Shaping a nanobody interface against an archaeal thioredoxin

Target, an archaeal thioredoxin: MVEDEELEMIRARKLNALMEGKNKGDVRMAGTVEIITDATFESFIKKDKLVVIDCWAPWCGPCRALAPKIEELSNEMADKISFGKLNTDENEGVPMRFNISAIPTLLIFKNGNFVDRIVGSGTKEFMKSKFEKHL

Starting nanobody: QVQLQESGGGLEQPGGSLRLSCATSGVTSSIHLMGWYRQAPGKQRELVATFFRSGRTNYADFVEGRFTISRDNAKNTVYLQMNGLRPEDTAVYYCHAVTEDRPRGLFPFYWGQGTQVTVSS

The predicted pose of the binder on its target:
């Protein structure tokens, strides 16, 4: 589809700009929402002024339904927010440290400090407004 | 309110066996999975074994076939049979459960208070 090719080109240019200047980015490449682990968590939350961590699991249908909304937000807010995802089946440290009581859960960090969470799924607009309160 | 209570911990010699039990109460929805985690002094909590509602099981690599997770569906009780115990298995063992809250689109997590397993050196 010709429109898809143009979109892919636009996404590639945005990703290149993101990698070079931390400007806007496209989520369509693997790694736009970064996969993080207990081991990489500390460095990731210090990466940007505002960081959002999507805590999920492969068997969690609501988690999978949330993922495309997070990908869209990561594109729209790439110049302001770094997004990661953490598989709670493979990483138990972060969920325990932050007392995650259910998935999906988004953890929000400002300047490396935990400042907020969103438990459960929500509209893209609701999540965006929660993130923007901390910008 | 879901509550998990572990039992069966204690002191054993290397090569010995213990059977941990985790009883659930207050469950009003289906349990998606139950499992065991452990935390040794100064270390992070780590997965030991998981029993999914489907009957599928998963084990951490360090188990090396020595432990077996099982579930009594009639009692909503999960067990961890621990054979070939080693000093490095010394830890607090925590029962874990995940339920499904379909109306809210959530999978709530529950933890027990833990049971101590000590394997002498």
């Amino acid at each position: 589809m010709v429109e898809d090719e143009e979109l892919e080109m636009i996404r590639a240019r945005k990703l290149n700009a993101l990698m070079e200047g931390k400007n806007k980015g496209d989520v369509r490449m693997a790694g736009t929402v970064e996969i993080i682990t207990d081991a990489t968590f500390e460095s990731f939350i210090k990466k940007d002024k505002l960081v959002v961590i999507d805590c999920w699991a492969p068997w969690c249908g609501p988690c999978r339904a949330l993922a495309p909304k997070i990908e869209e937000l990561s594109n729209e807010m790439a110049d302001k927010i770094s997004f990661g995802k953490l598989n709670t089946d493979e990483n138990e440290g972060v969920p325990m440290r932050f007392n995650i009581s259910a998935i999906p859960t988004l953890l929000i960090f400002k300047n490396g400090n935990f400042v907020d969470r969103i438990v459960g799924s929500g509209t893209k607009e609701f999540m965006k407004s929660k993130f923007e309160k901390h910008l | 309110q879901v509550q998990l209570q572990e039992s069966g911990g204690g002191l054993e010699q290397p090569g010995g066996s213990l059977r941990l039990s985790c009883a659930t109460s207050g469950v009003t929805s289906s349990i998606h999975l139950m499992g065991w985690y452990r935390q040794a002094p100064g270390k992070q909590r780590e997965l030991v074994a998981t029993f999914f509602r489907s009957g599928r099981t998963n084990y951490a690599d360090f188990v090396e076939g020595r432990f077996t997770i099982s579930r009594d569906n009639a009692k909503n009780t999960v067990y961890l049979q621990m054979n070939g115990l080693r000093p490095e298995d010394t830890a607090v063992y925590y029962c874990h459960a995940v339920t499904e809250d379909r109306p809210r689109g959530l999978f709530p997590f529950y933890w027990g208070q833990g049971t101590q397993v000590t394997v002498s050196s």

The starting site centred on the target's Trp59, Cys60 and Pro62 and the neighbouring loop from Ser101 to Ile103. The nanobody covered it mainly with CDR3, assisted by CDR1 and the framework. All structures and effects described here were computed rather than measured, with each outcome resting on an assessment of the predicted interface. Residues are numbered sequentially along each chain, not by an antibody scheme.

The first mutant changed the binder's proline 108 to threonine and was predicted to be harmful. This CDR3 proline had only grazed target Ser101 and Ala102, yet the mutant could not be placed reliably on the target. Proline restricts the backbone, so its value may have lain in shaping the loop. The starting design remained the current lead.

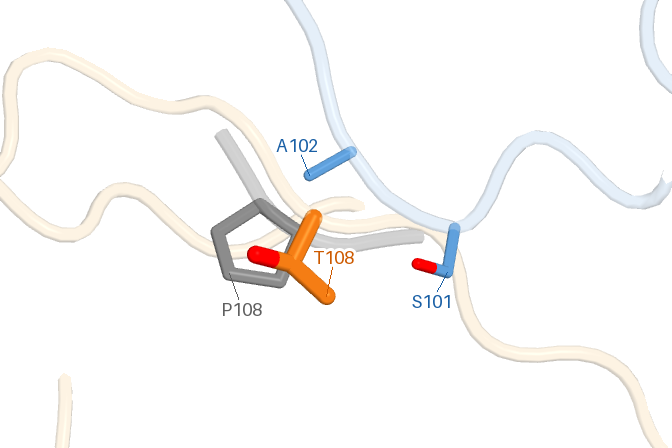
Proline 108 to threonine, with the old side chain in gray, the new one in orange, and target Ser101 and Ala102 in blue. Here and below, any dashes link polar atoms that lie close in one sampled model; some don't hold up in repeat predictions, and the text doesn't count them.

Changing glycine 105 to asparagine and leucine 106 to phenylalanine in CDR3 was also predicted to be harmful. Gly105 had brushed target Pro62, Ile103 and Pro104, while Leu106 had rested against Ala102, Val119 and Gly120. No dependable pose emerged. Both edits added bulk, which may have crowded the loop.

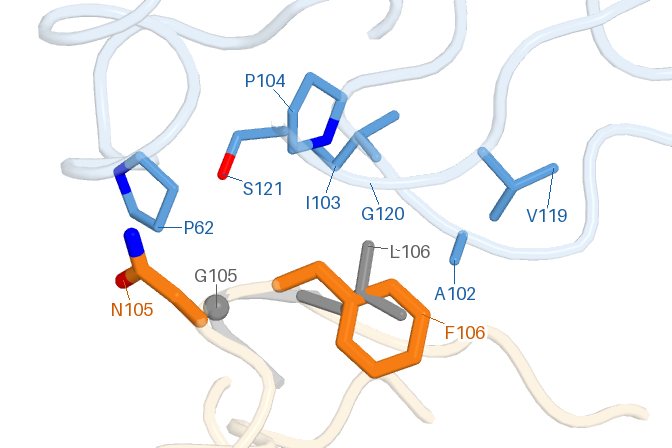
Glycine 105 to asparagine and leucine 106 to phenylalanine, near target Pro62, Pro104 and Val119.

The single edit of phenylalanine 107 to aspartate was predicted to be harmful. The binder's ring had packed against target Trp59, Cys60 and Pro62, and its backbone had hydrogen bonded to that of Ile103. The mutant's placement was uncertain, but a short, charged side chain was probably a poor match for this nonpolar patch.

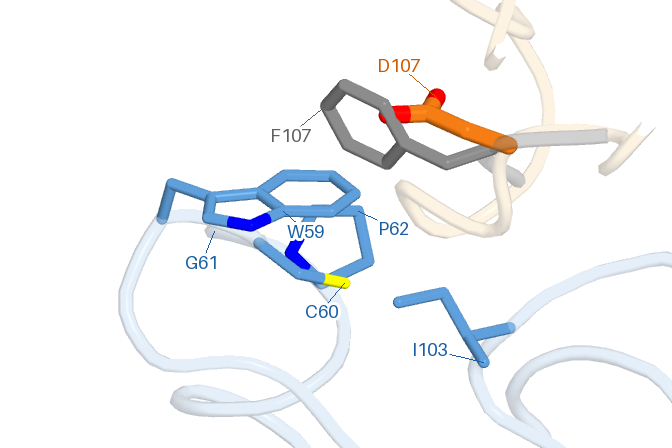
Phenylalanine 107 to aspartate, beside target Trp59, Cys60, Pro62 and Ile103.

The next mutant combined glycine 105 to lysine with leucine 106 to phenylalanine, and it was predicted to be harmful. No trustworthy pose replaced the old contacts around target Pro104 and Val119. Both mutants at this pair of positions lost glycine and gained phenylalanine, so either change could have been responsible.

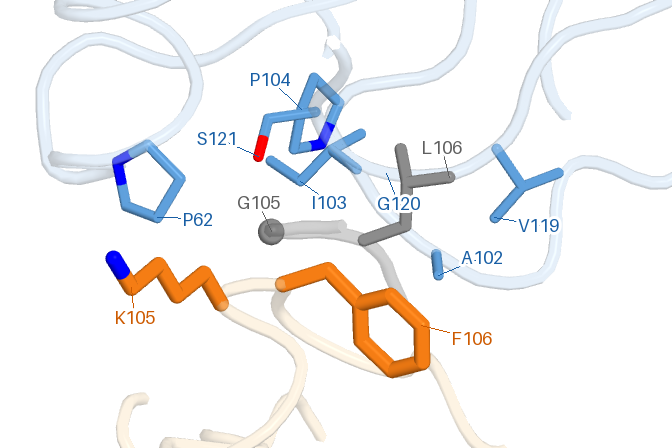
Glycine 105 to lysine and leucine 106 to phenylalanine, near target Pro62, Pro104 and Val119.

Leucine 33 to phenylalanine in CDR1, together with phenylalanine 107 to valine, was predicted to be harmful. Both original residues had leaned on target Trp59, and their replacements could not be positioned with confidence. Valine is nonpolar but may have been too short to span the patch, although the CDR1 edit clouded that inference.

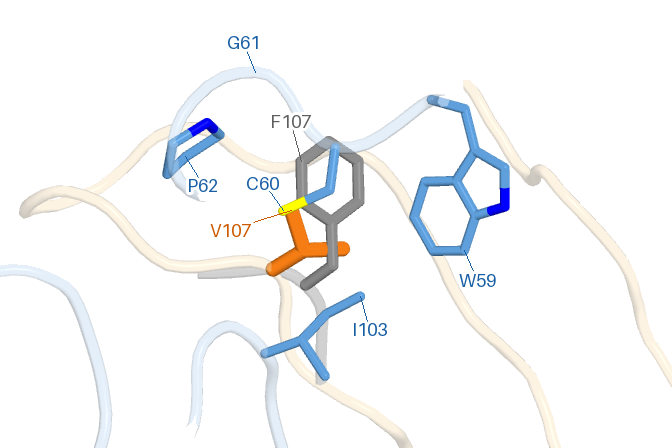
Phenylalanine 107 to valine, with target Trp59, Cys60 and Pro62.

Changing valine 98 to alanine in CDR3 was predicted to be helpful. The residue packed against target Trp59 both before and after, so the contacts did not explain the gain. Perhaps the smaller side chain gave the large indole ring more room. This mutant became the current lead.

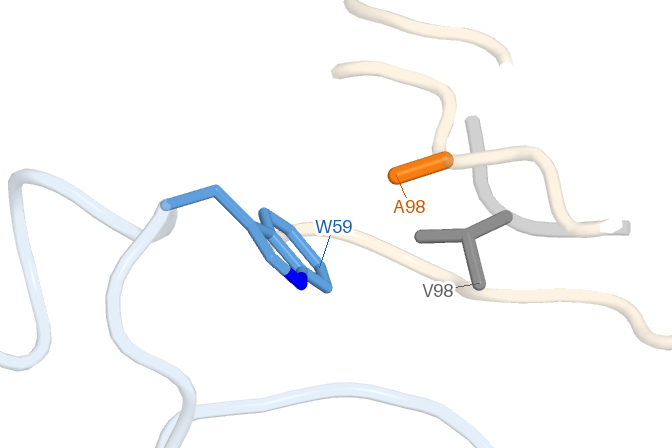
Valine 98 to alanine, next to target Trp59.

A mutant carrying leucine 106 to isoleucine and phenylalanine 109 to asparagine was predicted to be very harmful. In the current lead, Leu106 lay against target Ala102, Val119 and Gly120. Binder Phe109 contacted Trp59, Ile100, Ser101 and Ile103, and paired its backbone with that of Ser101. The mutant had no reliable pose. Trading a broad ring for a small amide plausibly cost packing, though isoleucine's branching may also have mattered.

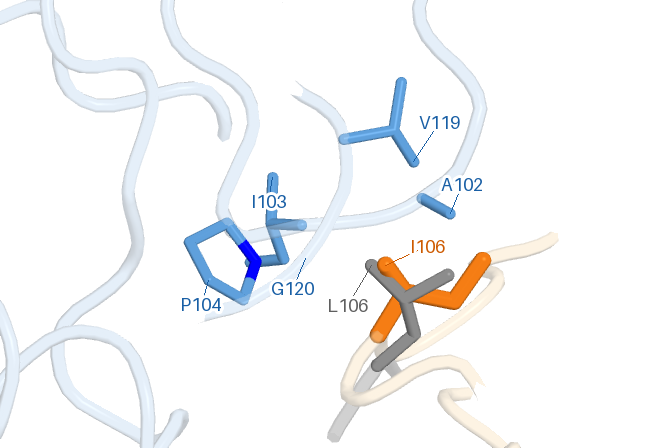
Leucine 106 to isoleucine, with target Ala102, Val119 and Gly120.

Leucine 33 to isoleucine plus phenylalanine 109 to glutamine was likewise predicted to be very harmful. Two binder residues that had touched target Trp59 changed at once, and the new arrangement was unresolved. Glutamine reaches further than asparagine, but it too lacks an aromatic face.

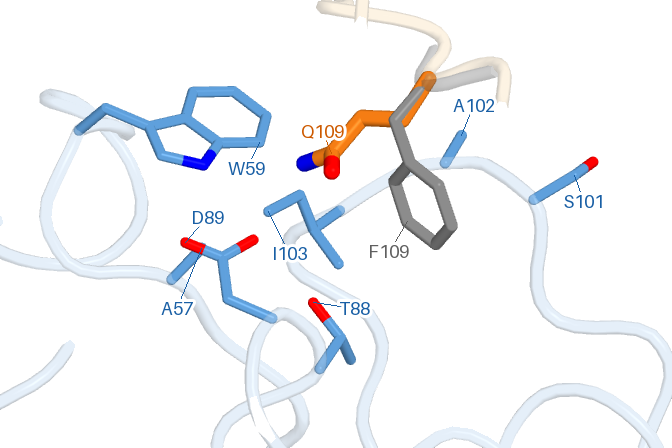
Phenylalanine 109 to glutamine, with target Trp59, Ser101 and Ile103.

Pairing arginine 53 to lysine in CDR2 with phenylalanine 107 to histidine was predicted to be strongly harmful, and left the pose in doubt. Binder Arg53 had made no consistent target contact, so suspicion fell mainly on position 107. Histidine keeps a ring, but a smaller, more polar one that probably suited target Trp59 and Pro62 less well.

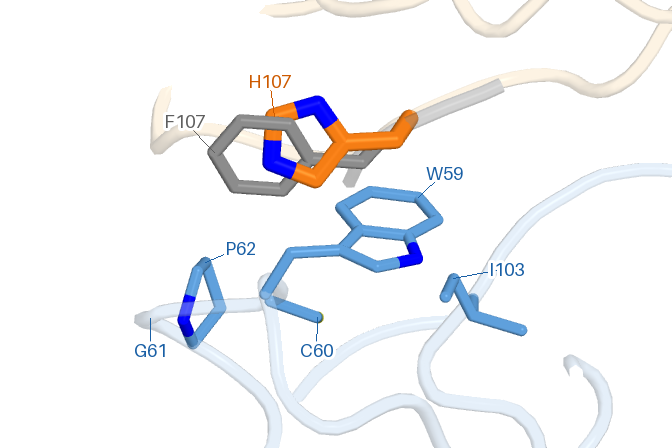
Phenylalanine 107 to histidine, with target Trp59, Cys60 and Pro62.

Histidine 32 to phenylalanine in CDR1, made with leucine 106 to alanine, was predicted to be very helpful. Both positions actually lost contact. Phe32 did not retain histidine's packing on target Trp59, and Ala106 only skimmed Ala102, Ile103, Pro104 and Gly120. Binder Phe52 also left Trp59. In exchange, binder Arg104 and Gly105 formed backbone hydrogen bonds with the backbone of target Ser121. A smaller residue at 106 may have let the main chains approach, although neither edit was tested alone. Both were carried into the current lead.

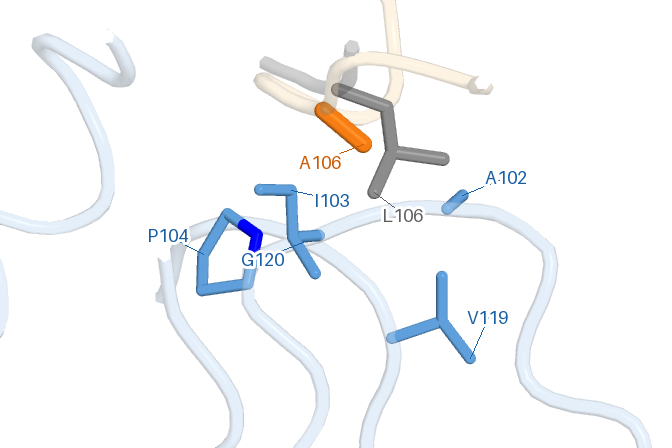
Leucine 106 to alanine, with target Ala102, Pro104, Val119 and Gly120.

Changing alanine 106 to proline and phenylalanine 109 to histidine was predicted to be very harmful. Ala106 had sat lightly on the target, while Phe109 had packed along Ile100 to Ile103. With no credible pose for the mutant, the cause stayed open: proline may have strained the loop, or histidine may have been too polar.

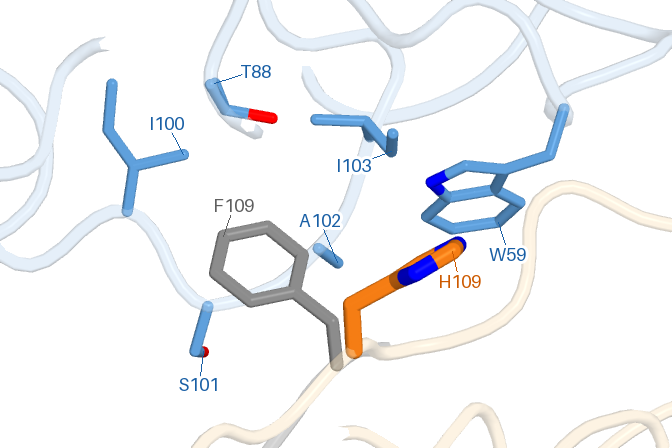
Phenylalanine 109 to histidine, with target Trp59, Ile100 and Ile103.

Phenylalanine 109 to glutamine, this time on its own, was predicted to be strongly harmful. Without the ring that had covered target Ile100 to Ile103, the binder could not be placed reliably. This mutant isolated position 109. Glutamine could in principle make the same backbone bond to target Ser101, so the side chain's packing probably held that pairing in place.

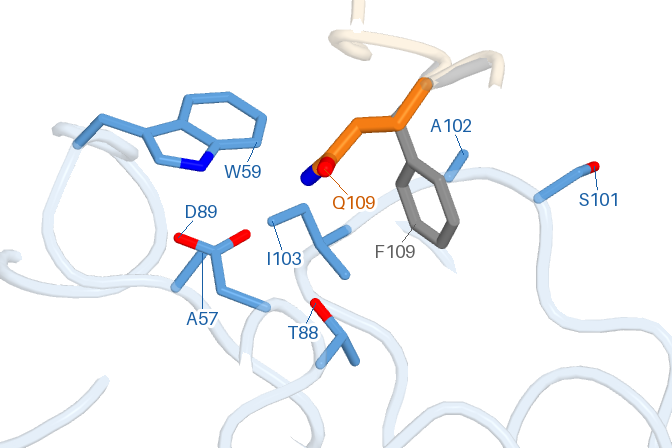
Phenylalanine 109 to glutamine, near target Trp59, Ser101, Ala102 and Ile103.

Asparagine 58 to aspartate in CDR2, combined with arginine 102 to valine in CDR3, was predicted to be helpful. Neither original residue had a lasting target contact, and Val102 had none either. Asp58, however, packed against Ile10 and formed a salt bridge with Arg13 in the target's N-terminal helix. The backbone of binder Tyr59 also gained a hydrogen bond to Arg13, and binder Phe32 now met target Trp59. Engaging the helix was the likelier explanation, though the edits were not separated. This mutant became the current lead.

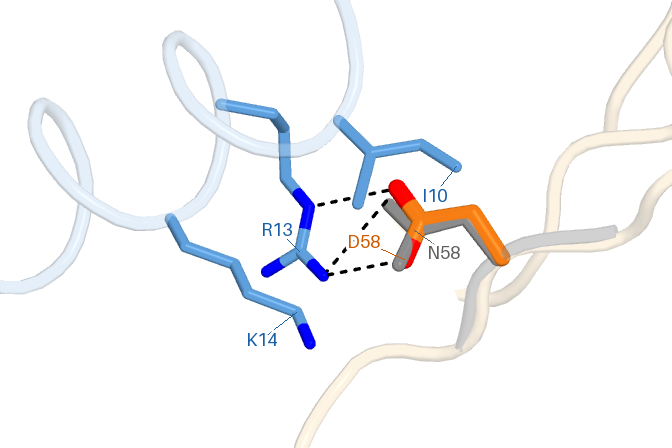
Asparagine 58 to aspartate, with target Ile10, Arg13 and Lys14.

Changing phenylalanine 32 to leucine and aspartate 58 to glutamine was predicted to be helpful. Leu32 gave up the ring's contacts with target Met9 and Trp59. Gln58 lost the salt bridge but packed against both Ile10 and Arg13 and hydrogen bonded to the latter. Binder Tyr37 and Thr50 gained hydrogen bonds to Arg13, as did the backbone of Arg53 to target Glu6. Meanwhile, binder Gln44, Arg45 and Tyr59 lost contacts with target Asn91, Glu90 and Arg13, respectively. A negative charge at 58 thus appeared unnecessary, and the gain may have come from this wider rearrangement. Both edits entered the current lead.

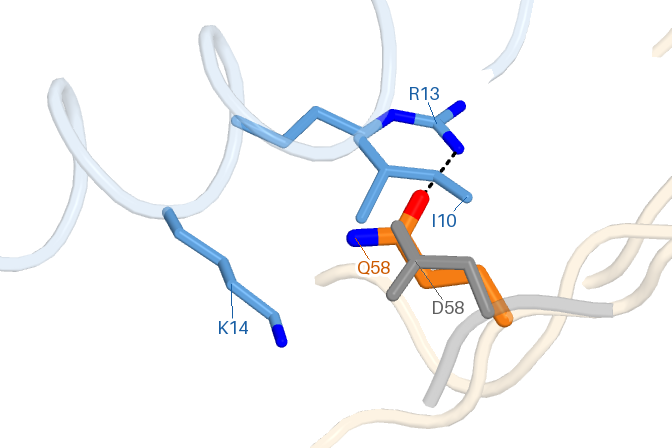
Aspartate 58 to glutamine, with target Ile10, Arg13 and Lys14.

Alanine 106 to leucine together with phenylalanine 109 to leucine was predicted to be very harmful. Leu106 again packed against target Ala102, Val119 and Gly120. Leu109 kept Trp59, Ile103 and the backbone bond to Ser101, but no longer packed on Ile100, Ser101 or Ala102. Binder His96 and Pro108 lost their packing on target Trp59 and Ala102, respectively, while binder Arg45 gained packing on Glu92. Leucine seemed unable to replace the ring's breadth, though renewed bulk at 106 may have shared the blame.

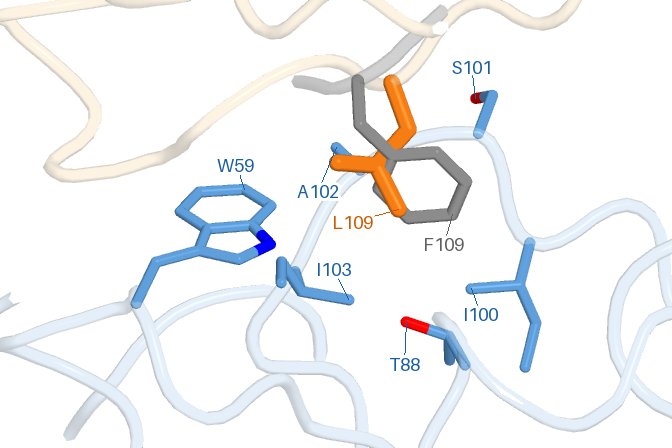
Phenylalanine 109 to leucine, with target Trp59, Ile100, Ser101 and Ile103.

The best design overall therefore carried histidine 32 to leucine, asparagine 58 to glutamine, valine 98 to alanine, arginine 102 to valine and leucine 106 to alanine. Together these edits were predicted to be very helpful relative to the start, and the interface was modelled with confidence.

Final nanobody: QVQLQESGGGLEQPGGSLRLSCATSGVTSSILLMGWYRQAPGKQRELVATFFRSGRTQYADFVEGRFTISRDNAKNTVYLQMNGLRPEDTAVYYCHAATEDVPRGAFPFYWGQGTQVTVSS

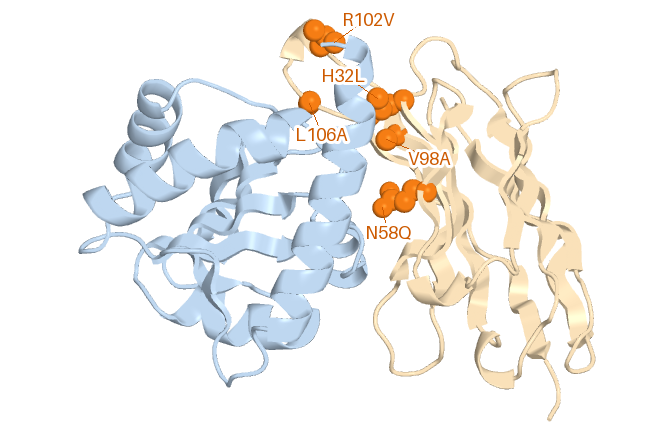
The final complex, with the target in pale blue, the binder in pale orange and side chains that differ from the start as orange spheres.

The predictions favored a binder anchored by two CDR3 phenylalanines: Phe107 against target Trp59, Cys60 and Pro62, and Phe109 against Trp59 and the loop from Ile100 to Ile103. Backbone hydrogen bonds to target Ser101, Ile103 and Ser121 accompanied this packing. Around the anchors, they favored keeping Gly105 and Pro108, with a small side chain at 98 and probably at 106. Binder Leu33 and His96 added packing on Trp59, whereas position 32 needed no steady contact.

The favored design also engaged the target's N-terminal helix, with binder Gln58, Tyr37 and Thr50 hydrogen bonding to Arg13, binder Arg56 pairing with Glu6, and binder Phe52 covering Met9 and Ile10. The changes to avoid were smaller or more polar replacements for either anchor ring, threonine in place of Pro108 and, on the evidence of combined edits only, added bulk at 105 and 106.